Reading a nanobody interface, mutation by mutation

Our starting design is a nanobody that sits with its CDR3 loop along a strand of the target, a DUF424 family protein from the DPANN group, while CDR1 and CDR2 meet the target's N-terminus and a neighbouring helix.

Target: MVAVADKELIGKKFKFRNTDFFVNPRFYKGRSASEKEIIVLLKSAVSMNLVGAKSVACGKSSGAISDENILMISKKVPHAQAIVMQI

Starting nanobody: QVQLVQSGGGLVQAGGSLRLSCAASVRLNSNYLVGWYRQAPGKQRELVADIGTDGTIDYADSGKGRFTISRDNAKNTVYLQMNRLKPEDTAVYYCHAEHANYEELDAWGQGTQVTVSS

The predicted pose of the binder on its target:
């Protein structure tokens, strides 16, 4: 599983559906790589978990994320997940 | 709520081997980090090994080269193979599952005693 979050979101909690949504720093790596490098990584991923507008946009560019995969955990923060059925 | 059930501990002589098992009550998807911790008498609980969501395995120095963590997703089970055991490996061993987004989904196993005699 590839976990990517916008750097400024890592470690933060957001109130969502009467619980806290946590951007757990043990799971998400900040983007030290370029957008192009992240998109390449996501194209080979078996599954992904993406948080934040920039990270979700990379998922869309990889072809694995569409609007039906996106959940707004706050007004400006999307969360997207996908399982890629590749052999 | 995920429940983690451990097995495989016991008493072993120094130099021996044990395999610890940790079975999950439901399928753990890729949003879970799984690992093993231990707590010796009078010491704090410490990481032994974990498997990250990207498949990266991390071993604590104390068990590096002797311990192997593995995961069987079909059986929802995590293993810790412990070889060349030393008396200082004596501890209660715990498996742990940590969720990427929802802390209320985290779980600890019940613990298993490993005792290594000289």
């Amino acid at each position: 599983m590839v976990a990517v979050a916008d750097k400024e979101l890592i470690g933060k909690k957001f109130k969502f559906r009467n619980t806290d949504f946590f951007v757990n720093p043990r799971f998400y790596k900040g983007r030290s790589a370029s957008e192009k490098e992240i998109i390449v990584l996501l194209k080979s991923a078996v599954s992904m978990n993406l948080v934040g507008a920039k990270s979700v946009a990379c998922g869309k560019s990889s072809g694995a994320i569409s609007d039906e995969n996106i959940l707004m955990i706050s007004k400006k923060v999307p969360h997207a997940q996908a399982i890629v059925m590749q052999i | 709520q995920v429940q983690l059930v451990q097995s495989g501990g016991g008493l072993v002589q120094a130099g021996g081997s044990l395999r610890l098992s940790c079975a999950a009550s439901v399928r753990l998807n890729s949003n879970y980090l799984v690992g093993w911790y231990r707590q010796a008498p009078g010491k704090q609980r410490e990481l032994v090994a974990d498997i990250g969501t990207d498949g990266t395995i991390d071993y604590a120095d104390s068990g590096k080269g002797r311990f192997t963590i593995s995961r069987d997703n079909a059986k929802n089970t995590v293993y810790l193979q412990m070889n060349r055991l030393k008396p200082e490996d004596t501890a209660v061993y715990y498996c742990h599952a940590e969720h990427a987004n929802y802390e209320e989904l985290d779980a600890w196993g019940q613990g298993t005693q490993v005792t290594v005699s000289s």

Numbering runs sequentially along each chain, with no antibody scheme. In CDR3, A100 and N101 pair backbones with target N24 and F22, and Y102 rests on target T19 and F21. Binder D50 and E98 form salt bridges with target R26, L33 lies against that arginine and target F27, and N31 hydrogen bonds to target N49 and Q81.

Every structure and binding outcome here is computed, and none is measured. Each step mutates the nanobody and is compared with the incumbent, the best design so far.

Step 1. How would you summarise the binding consequence of T53F/A100E? Result: greatly reduced predicted binding. In the incumbent, both residues lie against target F27 and make backbone hydrogen bonds, T53 to target M1 and A100 to target N24. The variant has no reliable pose. Larger side chains may crowd these close approaches, though either mutation could be responsible.

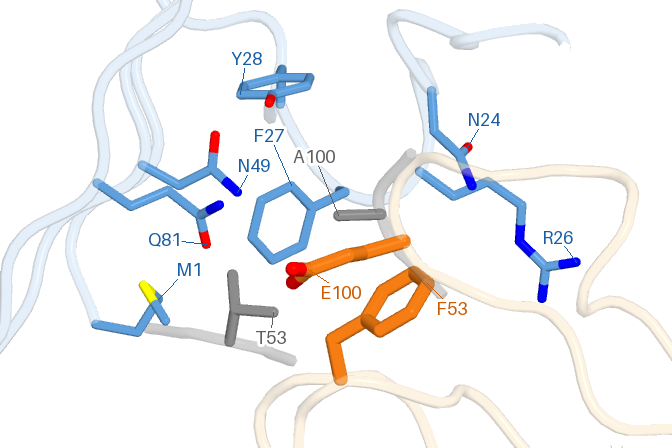
T53F/A100E near target M1, N24 and F27, with old side chains gray, new ones orange and target residues blue. Here and below, any dashes link polar atoms that lie close in one sampled model; a bond that most other predictions lack is treated as absent in the text.

Step 2. In which direction does A100P/Y102P shift affinity? Result: downward; predicted affinity drops. Proline has no backbone NH to donate, and position 100 loses its pairing with target N24. The nanobody shifts, with P102 leaving target T19 and reaching F16, I73 and H79, while binder N31 loses both hydrogen bonds. The new contacts apparently fail to compensate.

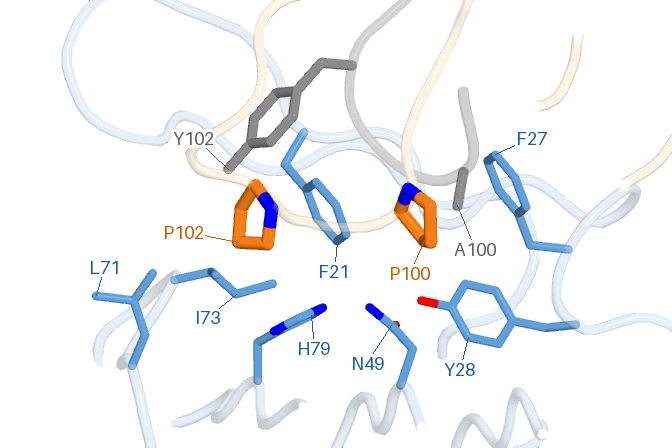
A100P/Y102P among target F21, F27, I73 and H79.

Step 3. Is N101I/Y102V expected to increase affinity? Result: no, a large decrease is expected. N101 hydrogen bonds to target Y28, N49 and the F22 backbone, which an isoleucine side chain cannot do. Valine offers target T19 and F21 less surface than tyrosine. Both losses may explain why no dependable pose emerges.

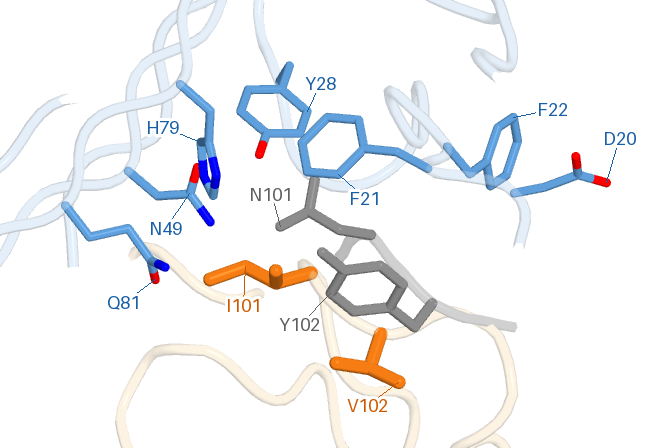
N101I/Y102V laid onto the earlier pose, near target F21, F22, Y28 and N49.

Step 4. With T53E/T56N, does the binder become less sticky toward the target? Result: no, it is predicted to become stickier. Position 53 gives up its contacts with target M1 and F27, and position 56 makes no lasting contact before or after. Binder D54, however, gains a hydrogen bond to the target M1 backbone. The benefit may come from CDR2 settling differently, but the contacts explain little. Both mutations are carried forward.

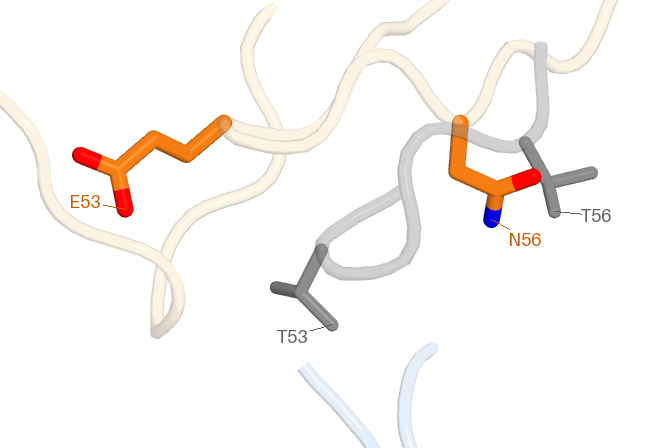
T53E/T56N with the old binder laid onto the new pose and no target residue close enough to draw.

Step 5. Following L33D/E98W/N101F/E103G, how does the binder compare with the incumbent? Result: it is predicted to bind far worse, with no convincing pose. These mutations remove the leucine against target R26 and F27, the salt bridges to target R26 and K13, and the polar side chain at 101. With so much changed, we cannot assign the blame.

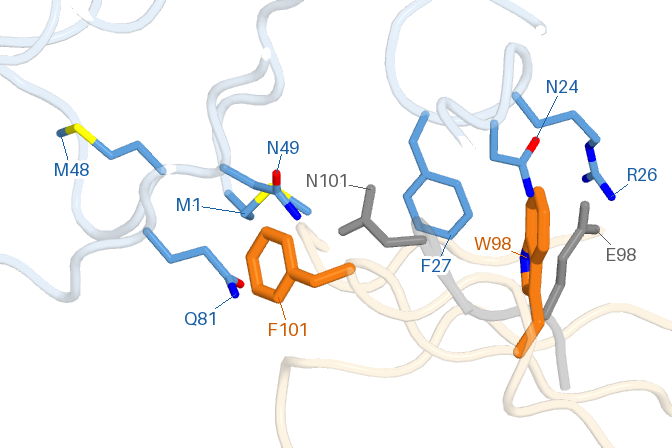
N101F and E98W laid onto the earlier pose, near target N24, R26, F27 and N49.

Step 6. What does E98R/E103D do to binding, in a phrase? Result: sharply reduced binding in the model. D103 keeps the salt bridge to target K13 but leaves target F22. R98 loses the bridge to target R26 and only grazes N24 and F27. Binder H99 and A100 also lose their backbone bonds to target N24, although D58 picks up target R26. A positive charge near that arginine plausibly unsettles the loop.

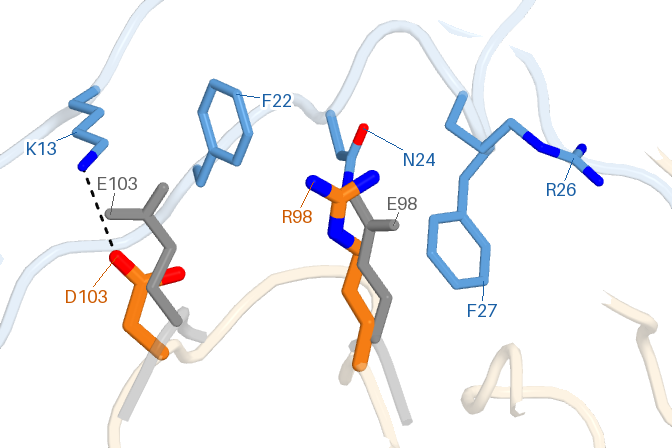
E98R/E103D beside target K13, F22, N24 and R26.

Step 7. Which way does E98D/E103Y move affinity? Result: steeply downward, by prediction. The shorter D98 still bonds to target N24 and R26, though it no longer packs against the arginine. Y103 lies on target K13 and F22 without the former salt bridge. These modest contact changes do not explain so large a fall.

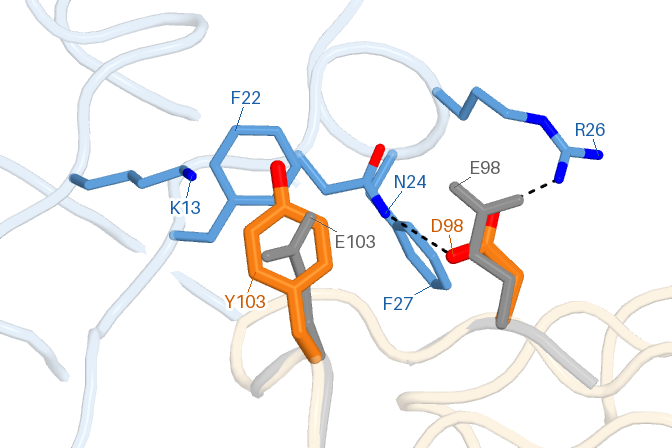
E98D/E103Y beside target K13, F22, N24 and R26.

Step 8. Should we expect S30D/A100L to raise affinity? Result: no, a large decrease is expected, and the pose becomes uncertain. S30 in CDR1 touches target M1, while A100 fits against target F27. Position 100 may have room only for a small residue, which would fit steps 1 and 2, but the new charge at 30 could also contribute.

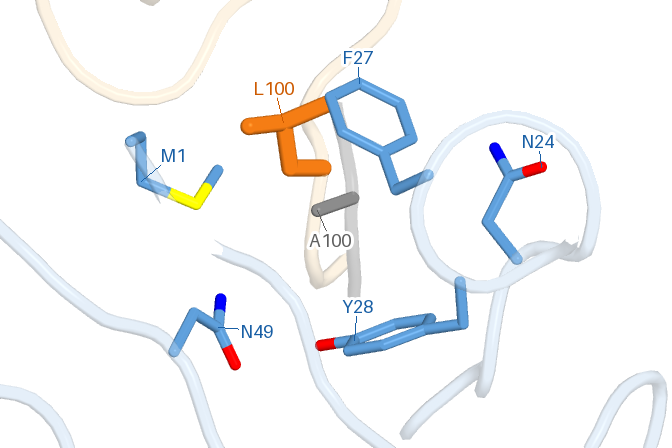
A100L laid onto the earlier pose, near target N24, F27 and Y28.

Step 9. Does E98L/E103P make the binder less sticky? Result: no, stickier, according to the prediction. L98 trades polar bonds for packing against target N24 and R26, and P103 stays on target F22 while giving up K13. Binder H99 loses its bond to target N24, and D58 gains a salt bridge to target K29. So the two glutamate bridges are dispensable in this combination, perhaps because proline steadies the loop. This variant becomes the incumbent.

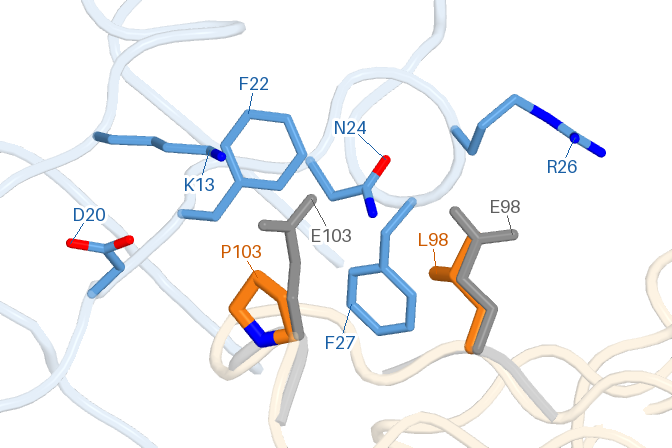
E98L/E103P beside target K13, F22, N24 and R26.

Step 10. How does L33I/G52I/D54E/L105D compare with the incumbent? Result: it is predicted to bind better. Where glycine made no lasting contact, I52 now lies against target R26 and F27, while I33 keeps only R26. Binder E53 takes over the M1 backbone bond from position 54, N56 gains hydrogen bonds to target R26, and Y37 and L98 lose hold of that arginine. Position 105 stays out of contact. Nonpolar cover for the target helix is a plausible benefit, though no mutation is isolated. All four are kept.

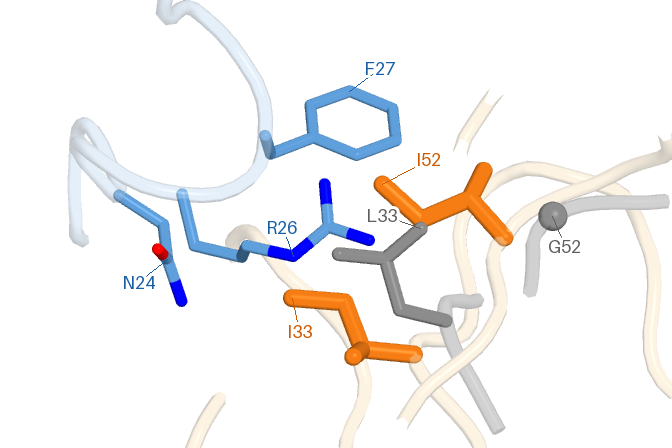
L33I and G52I near target N24, R26 and F27.

Step 11. What is the binding consequence of N29S/E104A? Result: essentially unaltered predicted binding. Binder position 29 has no stable contact either way. E104 hydrogen bonds to target T19 but sits near the like charge of target D20, so alanine may remove a benefit and a penalty together. The incumbent stays.

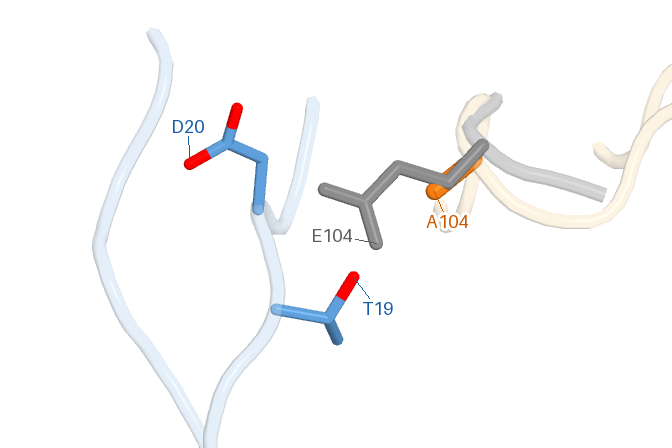
E104A beside target T19 and D20.

Step 12. Where does L98E/E104A send affinity? Result: in neither direction; predicted affinity is about the same. A104 again only brushes target T19. Leucine and glutamate at 98 both just skim target N24, and the old bridge to target R26 does not return. With CDR2 now holding that arginine, position 98 seems to matter less. Neither mutation is kept.

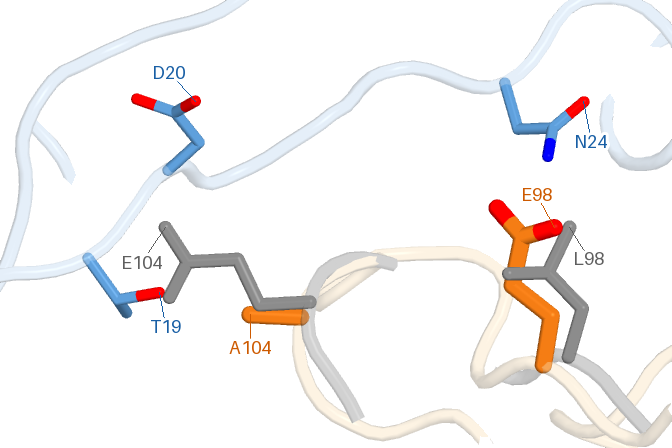
L98E/E104A near target T19, D20 and N24.

Step 13. Is an affinity gain expected from I51F/I57R? Result: no, a decrease is expected. Both CDR2 isoleucines make only glancing contact with target R26. F51 loses it, R57 keeps it, and binder I33 gains target F27. These small changes leave the drop unexplained, although the mutations might disturb how CDR2 is supported.

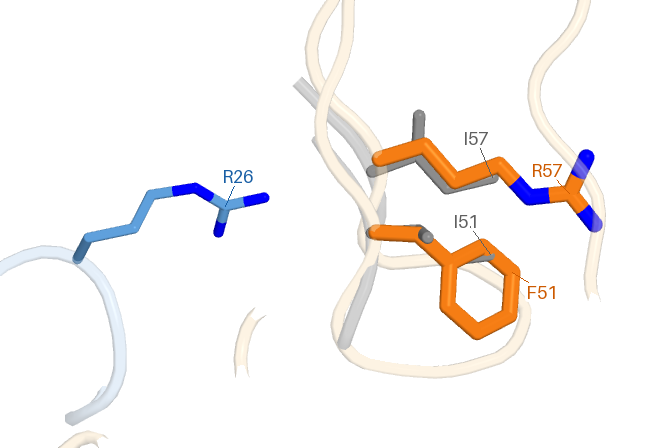
I51F/I57R near target R26.

Step 14. With D50V/I52P/N56G/D58H, is the binder less sticky? Result: yes, far less sticky in the prediction, with no trustworthy pose. All four original residues engage target R26: the aspartates by salt bridges, N56 by hydrogen bonds and I52 by packing. D58 also pairs with target K29. Dismantling this acidic cradle probably leaves the arginine poorly matched.

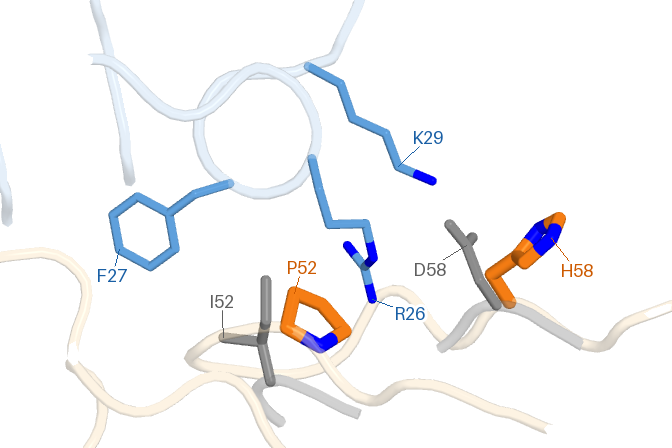
D58H and I52P laid onto the earlier pose, near target R26, F27 and K29.

Step 15. After E53G/N101I, how does binding compare with the incumbent's? Result: it is predicted to be far worse, and no clear pose is found. Glycine removes the side chain that meets target M1. Isoleucine again strips position 101 of its bonds to target Y28 and N49. The echo of step 3 points toward N101, without clearing E53G.

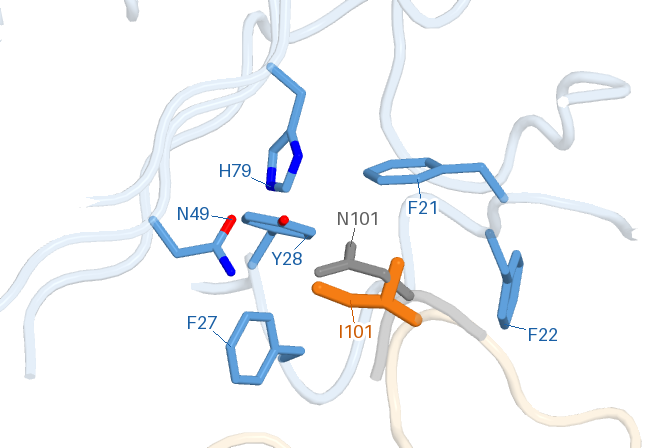
N101I near target F21, F22, Y28 and N49.

Step 16. How would you sum up N31A/D58I? Result: much weaker predicted binding, without a settled pose. Alanine cannot replace the hydrogen bonds from N31 to target N49 and Q81, nor isoleucine the salt bridges from D58 to target R26 and K29. Two separate polar anchors go at once, and either could be decisive.

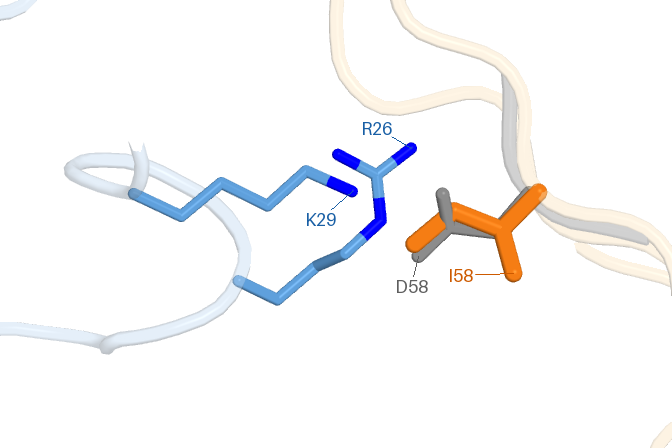
D58I laid onto the earlier pose, near target R26 and K29.

Step 17. In which direction does S30R/N101G take affinity? Result: far downward, as modelled, with the pose again unresolved. Arginine puts a long, charged side chain where serine touches target M1. Glycine cannot pack on target F21 or reach Y28 and N49. Since small and large replacements at 101 both accompany steep losses, asparagine's hydrogen bonds probably matter more than size alone.

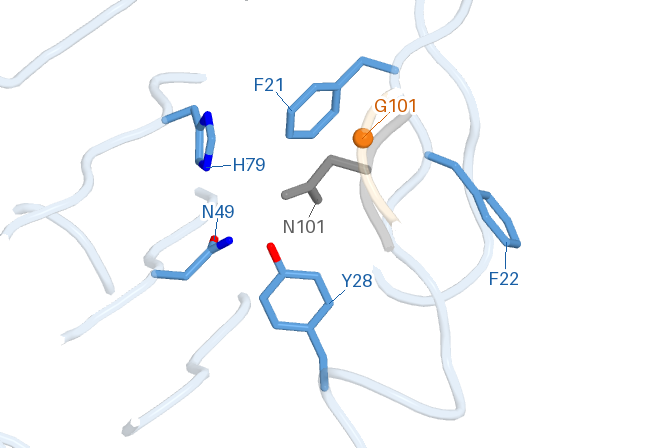
N101G laid onto the earlier pose, near target F21, F22, Y28 and N49.

Step 18. Do we expect I52N/N56K to increase affinity? Result: no, a decrease is expected. N52 falls away from target R26 and F27, while K56 loses the hydrogen bonds to R26 and approaches the like charge of target K29. Binder D58 also releases R26. Fresh packing by binder I33 and L98 seems insufficient to make up for this.

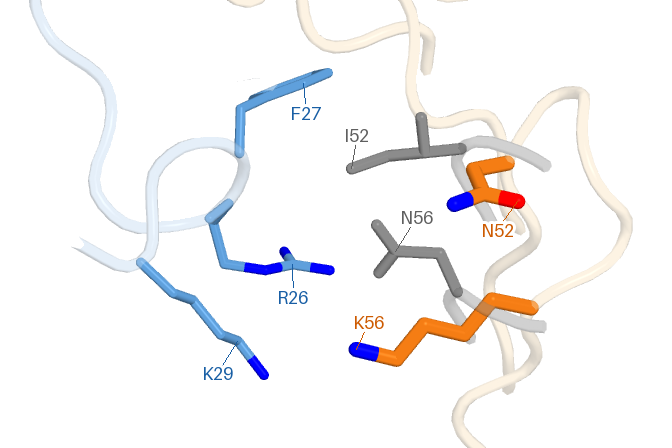
I52N/N56K near target R26, F27 and K29.

Step 19. Does D50F/E104K leave the binder less sticky? Result: yes, it is predicted to be much less sticky, with no credible pose. Phenylalanine replaces a salt bridge to target R26 with bulk. Lysine replaces the glutamate bonded to target T19 and could in principle suit nearby D20. Since 104 tolerated alanine, D50F is the likelier cause, though it is never tried alone.

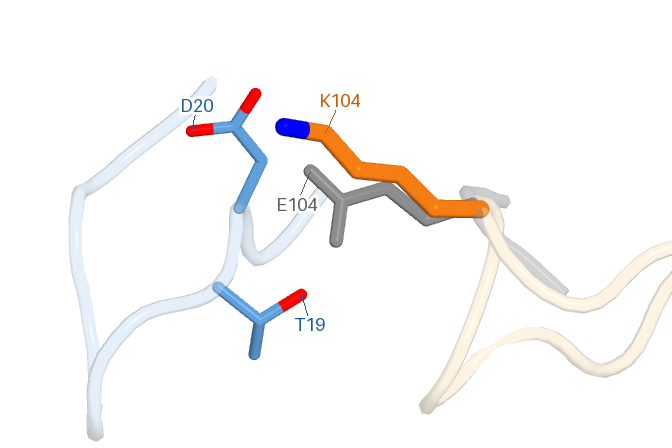
E104K laid onto the earlier pose, beside target T19 and D20.

The best design is therefore the incumbent from step 10, carrying L33I/G52I/T53E/D54E/T56N/E98L/E103P/L105D. Its interface is confidently modelled, and it is predicted to bind far better than the starting nanobody.

Final nanobody: QVQLVQSGGGLVQAGGSLRLSCAASVRLNSNYIVGWYRQAPGKQRELVADIIEEGNIDYADSGKGRFTISRDNAKNTVYLQMNRLKPEDTAVYYCHALHANYPEDDAWGQGTQVTVSS

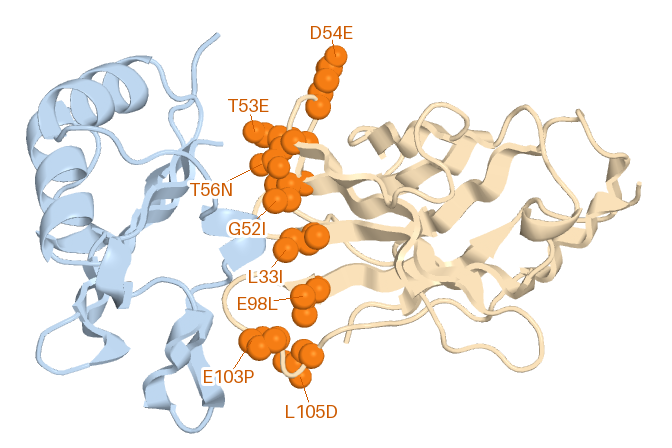
The whole final complex, target pale blue and binder pale orange, with side chains that differ from the start as orange spheres.

What, then, does this target want? Around target R26 and K29, the predictions favor an acidic and polar CDR2, with aspartates at 50 and 58 and asparagine at 56. They also favor nonpolar packing from binder I33 on R26, and from I52 on both R26 and F27. Target M1 is met by binder S30 and E53.

Along the target strand, they favor a small alanine at 100, asparagine at 101 to bond with target F22, Y28 and N49, tyrosine at 102 over T19 and F21, and proline at 103 against F22. Binder N31 adds hydrogen bonds to target N49 and Q81. In the final setting, position 98 accepts leucine or glutamate, and 104 glutamate or alanine.

The predictions disfavor positive charge near target R26 and K29, bulk at binder position 100, and loss of the polar side chains at 31, 50, 58 and 101. Because the mutations always come in groups, these preferences are inferences from combinations, and whether any of these designs really binds remains unknown.